The target is an HNH endonuclease signature motif containing protein from Moraxella catarrhalis.

Target sequence: MSIIESTPDLKFLFEYLRYNETKGEFTWIKRPNKNIHLHTRAGTKNSAGYRVISLFGKRYLEHRLAWFYVHGEMPKHEIDHINQIRDDNRISNLRQVTRSENQRNKTRKDSRVDEIGIWWCRRRKRYIAEITLNGKKVYQKSFKDIDEAIQQRKAKALELGFHENHGKTQAQY

Starting minibinder sequence: SEAEIERVMQEFIAGLEGFEKQIVSLRAQMDAVAASPDAGSEAGQARYSELKRQLEEVRAKNKSLIEEYFAWLDAQ

Co-folded model of the target and the binder:
């Protein structure tokens, strides 16, 4: 089946749907038909556990729409749920994964900073925040909440003299 | 008013289009660098990182535009 979404203009969705980043939910802000109630949660869960929104005869995966709403274009690759819970579509729980990026390497690009540094431990049901320096883990702590994990990792990185490697102002070594 | 809301929405959509074009272009450039023979070199990695930084800047502007739009709608 060819990919239709690769080029479609989806910006009209903003007229009908609003995304809440903290809850990971879409709500209706305009009625596409009489059966839709304003300000109620859009979407339903499919048999695989993903949430899907139907509008004007087309079906949209919520996690991909969340990416579009936050980042300005549909993801080119798969979107993983960091905690592996398929209907938890908070943007902080979503990551675009490419096979090339996974294969290309992360090793010596910047020996002081890992790209995201947060992993889900399925057994413990907790997020693990890590910082690695020169191949050694210099910080590792677990959290029940992903937003807390992100904030605490950022704070620790700043304390250690690291910054996110996204072009932000940062301390020099 | 309904007419004002429509006008503001159309301006918002036009803004999103502008950012989308920039985002698509930056991603295409990143893909080209990643596919190039020198992608693993220090220079290739540096170019990729700079493009990623620029992409993140544009995404932040796009997000701000969206936030301003919905804040405006909430005030109506």
């Amino acid at each position: 089946m060819s990919i239709i979404e690769s080029t479609p203009d989806l910006k009209f969705l903003f007229e009908y749907l609003r995304y809440n980043e903290t809850k990971g939910e879409f709500t209706w802000i305009k009625r596409p038909n009489k059966n839709i109630h304003l300000h109620t949660r859009a979407g339903t869960k499919n048999s695989a556990g993903y949430r899907v929104i139907s509008l004007f005869g087309k079906r949209y995966l919520e996690h991909r729409l969340a990416w579009f709403y936050v980042h300005g274009e549909m993801p080119k690759h798969e979107i993983d749920h960091i905690n592996q819970i398929r209907d938890d579509n908070r943007i902080s729980n979503l990551r675009q994964v490419t096979r090339s990026e996974n294969q290309r390497n992360k090793t010596r690009k910047d020996s002081r900073v890992d790209e995201i540094g947060i992993w889900w431990c399925r057994r413990r049901k907790r997020y693990i925040a890590e910082i690695t320096l020169n191949g050694k883990k210099v910080y590792q702590k677990s959290f029940k909440d992903i937003d807390e994990a992100i904030q605490q990792r950022k704070a620790k990185a700043l304390e250690l003299g690291f910054h996110e490697n996204h072009g932000k102002t940062q301390a020099q070594y | 008013s309904e007419a004002e809301i429509e006008r503001v929405m159309q301006e918002f959509i036009a803004g999103l289009e502008g950012f989308e074009k920039q985002i698509v272009s930056l991603r295409a450039q990143m893909d080209a660098v990643a596919a190039s023979p020198d992608a693993g070199s220090e220079a290739g990695q540096a170019r990729y990182s700079e493009l990623k930084r620029q992409l993140e800047e544009v995404r932040a502007k796009n997000k701000s535009l969206i936030e301003e739009y919905f804040a405006w709608l909430d005030a109506q």

Nothing here is measured; every structure and outcome is a computed prediction.

Q: Does F70D help or harm the starting design's binding?

A: It is predicted to harm it badly. Phe70, on the binder's second helix, rests against target Phe14 and Arg18. With aspartate there, no reliable binding pose emerges, probably because a small, charged side chain cannot replace the ring's nonpolar packing.

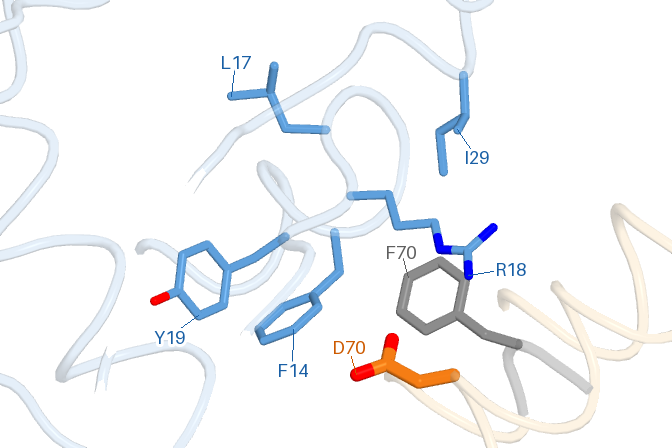
F70D near target Phe14, Arg18 and Ile29, with the old side chain gray, the new one orange and target residues blue. These views use one predicted model apiece and draw its polar contacts as dashes; only those that persist from model to model count as bonds in the text.

Q: Would the binder bind better or worse after R27H/I66Y?

A: Far worse, by prediction. Arg27, on the binder's first helix, forms a salt bridge with target Glu73, while Ile66, on the second, touches target Phe14. This candidate cannot be placed on the target with confidence, and either mutation could be responsible.

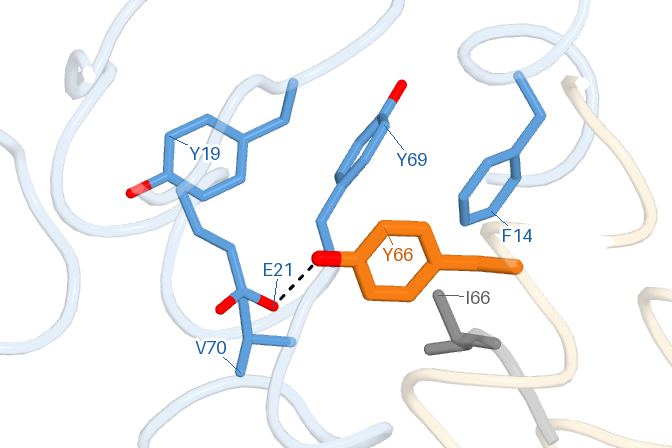
I66Y near target Phe14, Tyr69 and Val70.

Q: Briefly, what does R59L/F70Q do to binding?

A: It severely impairs predicted binding. On the second helix, binder position 59 trades target His71 for Glu73. Binder Gln70 still touches target Arg18 and hydrogen-bonds to its backbone, but loses Phe14, and the pose shifts. Lost aromatic packing is a plausible cause, though the two mutations are not separated here.

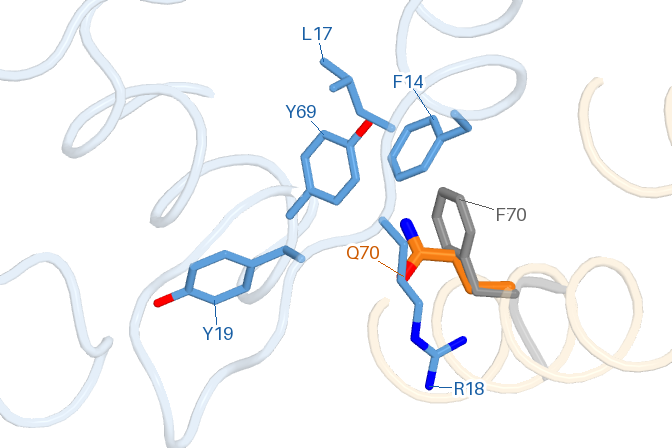
F70Q near target Phe14 and Arg18, with the old binder laid onto the new pose.

Q: How does K63Y perform compared with the current lead, still the starting design?

A: It is expected to underperform. Lys63, on the binder's second helix, makes a salt bridge with target Glu21. Tyrosine hydrogen-bonds to that glutamate and also touches target Val70, but these contacts apparently do not repay the lost charge pairing.

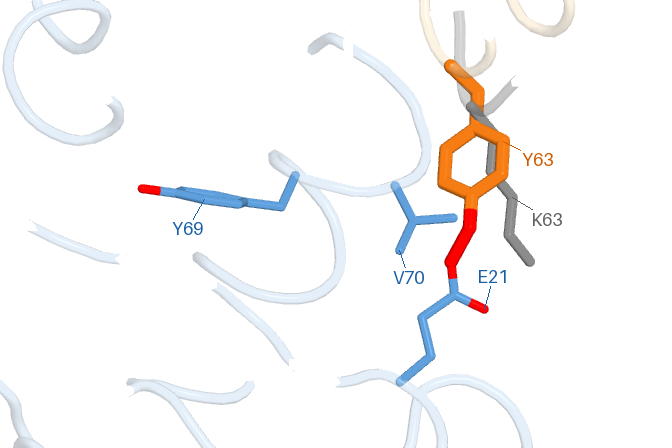
K63Y beside target Glu21, Tyr69 and Val70.

Q: How does Q45D/D74R stack up against the current lead on binding?

A: Far behind it in the prediction. Both positions lie on the binder's second helix, and position 45 has no lasting target contact before or after. Binder Asp74 pairs with target Arg18, whereas Arg74 finds no steady partner and the pose moves. That charge reversal is the likelier culprit, though it is not tested alone.

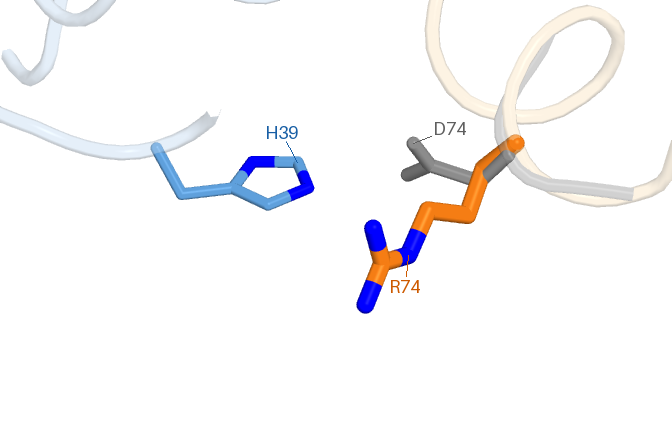
D74R near target His39, with the old binder laid onto the new pose.

Q: Plainly, does S49A help or harm binding?

A: Neither, really, as modelled. Serine and alanine alike make no steady target contact from this second-helix position, which may explain the indifference. The mutation is not kept.

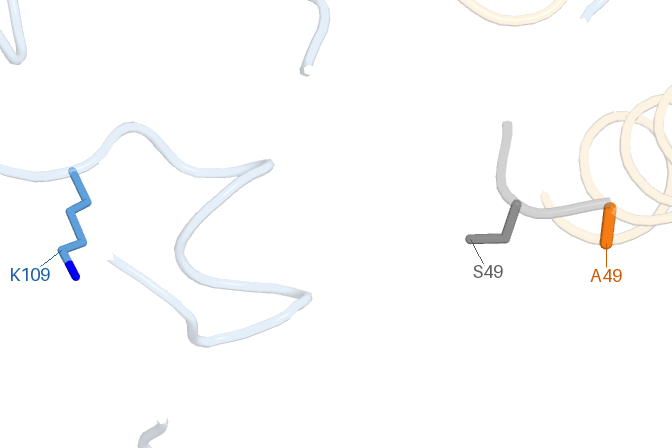
S49A shown with target Lys109.

Q: Would binding be better or worse after R27W?

A: Much worse, the prediction says. Binder Arg27 pairs with target Glu73, despite sitting near the target's positive Lys76. Tryptophan leaves no trustworthy pose, which could reflect the missing charge, the bulky ring or both.

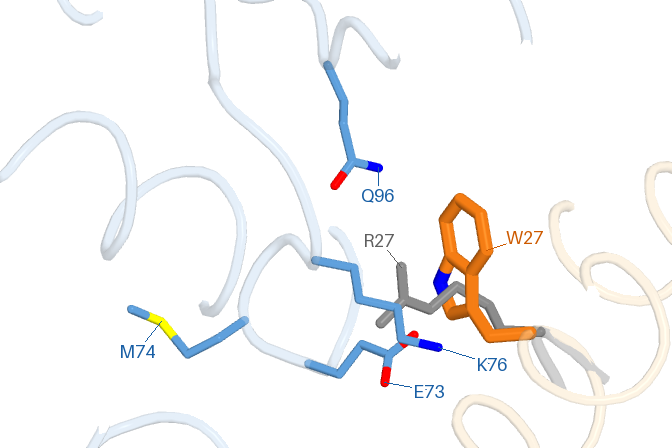
R27W near target Glu73 and Lys76, with the variant laid onto the earlier design's pose.

Q: In brief, what is the effect of M9D?

A: It greatly impairs computed binding. Met9, on the binder's first helix, lies against target Glu15. Aspartate puts a negative charge beside that glutamate, and the pose shifts. Repulsion and lost packing are both likely to contribute.

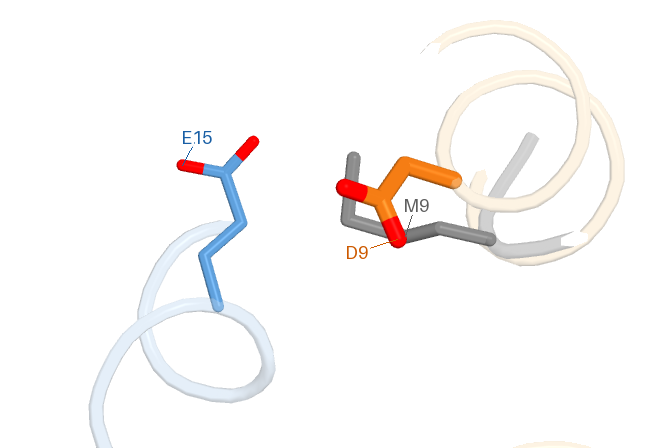
M9D beside target Glu15.

Q: How does M9F fare compared with the current lead?

A: It is predicted to outperform it. Binder Phe9 keeps methionine's contact with target Glu15 and also reaches Phe14 as the pose adjusts. Another ring against that nonpolar side chain may account for the gain in this setting. This candidate becomes the current lead.

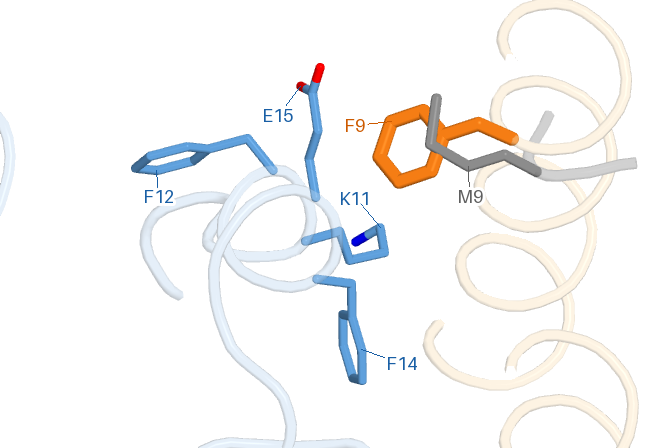
M9F near target Lys11, Phe14 and Glu15.

Q: Where does adding Q10D/E56L leave the binder relative to the current lead?

A: Ahead on predicted binding. Neither binder position, 10 on the first helix or 56 on the second, steadily touches the target before or after. The pose shifts, however: binder Arg27 and Lys52 gain salt bridges to target Asp147, and binder Lys63 meets target Val70. Binder Glu6 no longer sits close to the like-charged target Glu15, while binder Ile23 loses target Gly72. The benefit seems indirect and cannot be assigned to either mutation. Both are carried forward.

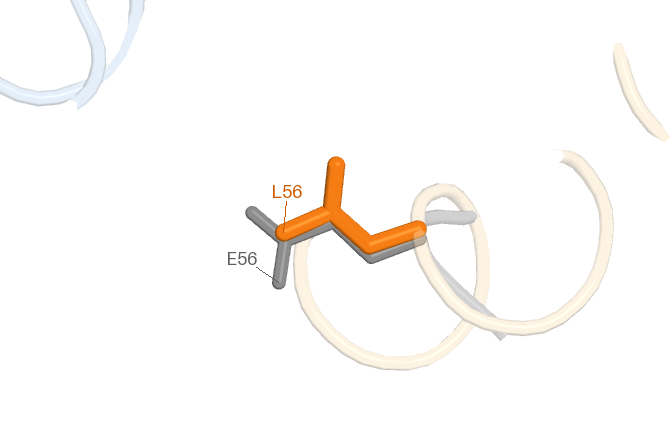
E56L, with the old binder laid onto the new pose and no target residue close enough to draw.

Q: Does E20Q help or harm binding?

A: It helps, according to the prediction. Glu20, on the binder's first helix, has a salt bridge to target Lys11. In a shifted pose, glutamine instead nestles against target Leu10, Phe68 and Gly72 and hydrogen-bonds to the Gly72 backbone. A neutral amide probably suits this largely nonpolar spot, since it is easier to bury than a charge.

Binder Leu16, Ile23 and Ile66 also gain contacts with target Leu10, Gly72 and Tyr69, respectively, while contacts with target Asp145, Asp147 and Gln151 are lost. E20Q joins the current lead.

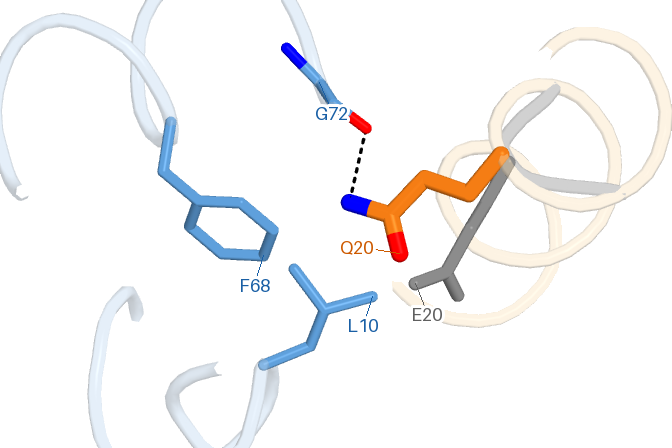
E20Q near target Leu10, Phe68 and Gly72, with the old binder laid onto the new pose.

Q: Would the current lead bind better or worse after F70Q alone?

A: Far worse, as computed. Binder Phe70 now covers target Phe14, Arg18 and Ile29, and glutamine retains only Arg18. Elsewhere, binder Gln20 and Ile66 lose their holds on target Gly72 and Tyr69. Together with F70D, this suggests that the site needs a large nonpolar side chain.

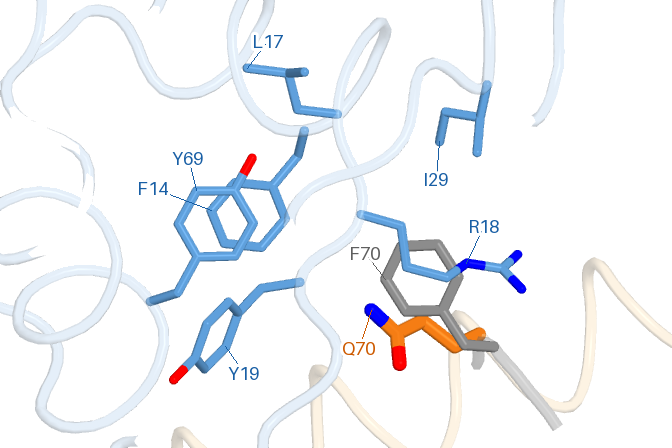
F70Q near target Phe14, Arg18 and Ile29.

Q: Briefly, what does L16A mean for binding?

A: Little or no predicted effect. Leu16, on the binder's first helix, contacts target Leu10 and Phe14, whereas alanine only grazes Leu10. Binder Glu17 picks up a contact with target Leu10, which may compensate. The current lead keeps leucine.

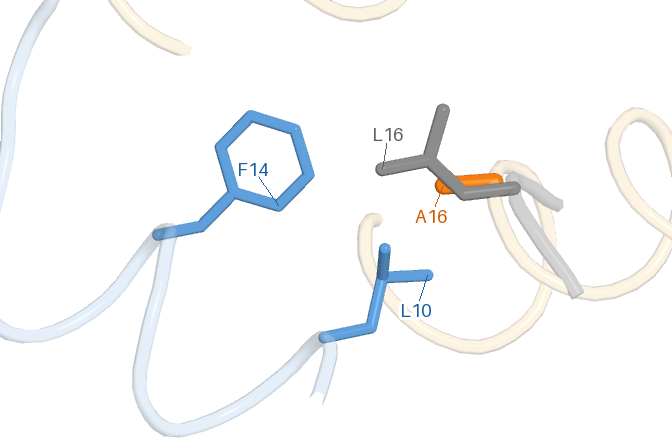
L16A beside target Leu10 and Phe14.

Q: How does the reversion F9M compare with the current lead?

A: It is expected to roughly match it. Binder Met9 keeps target Lys11 and Glu15 but gives up Phe14, and some contacts with target Gly72 and Tyr69 disappear. The contacts do not explain the tie; perhaps phenylalanine's earlier advantage matters less after the intervening mutations. Phe9 stays.

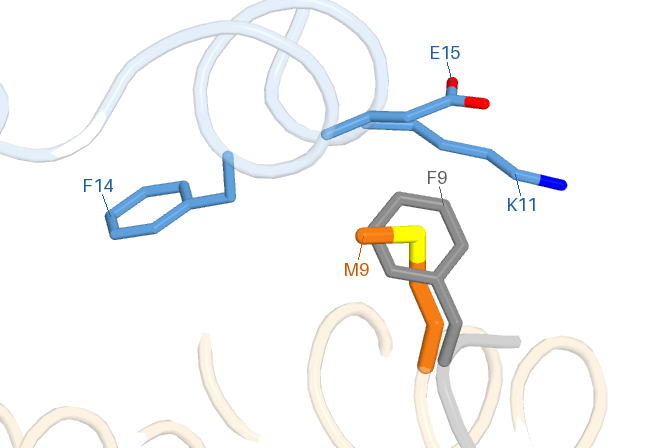
F9M near target Lys11, Phe14 and Glu15.

Q: How does K63N stack up against the current lead?

A: Far behind it on modelled binding. Binder Asn63 still touches target Val70 but lacks lysine's salt bridge to Glu21. Binder Gln20 and Ile66 also lose packing against target Gly72 and Tyr69. With tyrosine and asparagine both falling short, the positive charge appears to matter here.

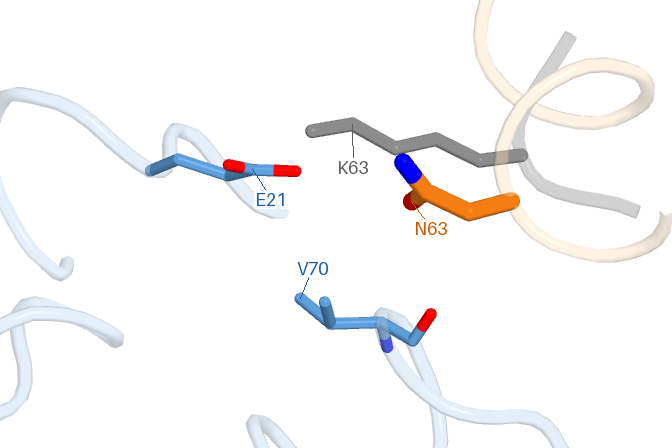
K63N beside target Glu21 and Val70.

The best design overall carries M9F/Q10D/E20Q/E56L. It has a confidently modelled interface and is predicted to bind far better than the start.

Final sequence: SEAEIERVFDEFIAGLEGFQKQIVSLRAQMDAVAASPDAGSEAGQARYSELKRQLLEVRAKNKSLIEEYFAWLDAQ

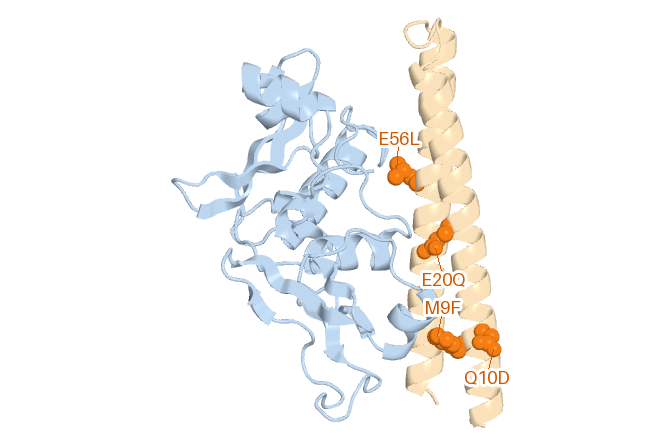
The whole final complex, with the target pale blue, the binder pale orange and the side chains that differ from the start as orange spheres.

The predictions favor a binder that surrounds target Phe14 with nonpolar side chains, here Phe9, Phe12, Leu16, Ile66 and Phe70. The evidence is strongest for binder Phe70, where both polar replacements are very costly. Position 9 accepts phenylalanine or methionine in the final setting, and position 16 tolerates alanine. At binder position 20, the predictions prefer neutral glutamine, lying against target Leu10, Phe68 and Gly72, to glutamate.

Around this core they favor complementary charges: binder Lys63 opposite target Glu21, binder Arg27 opposite target Glu73 and, less certainly, binder Asp74 opposite target Arg18. Q10D/E56L is favored as a pair, without steady contact of its own. The changes to avoid in the binder are aspartate or glutamine at 70, aspartate at 9, tryptophan at 27, loss of the positive charge at 63 and, probably, charge reversal at 74.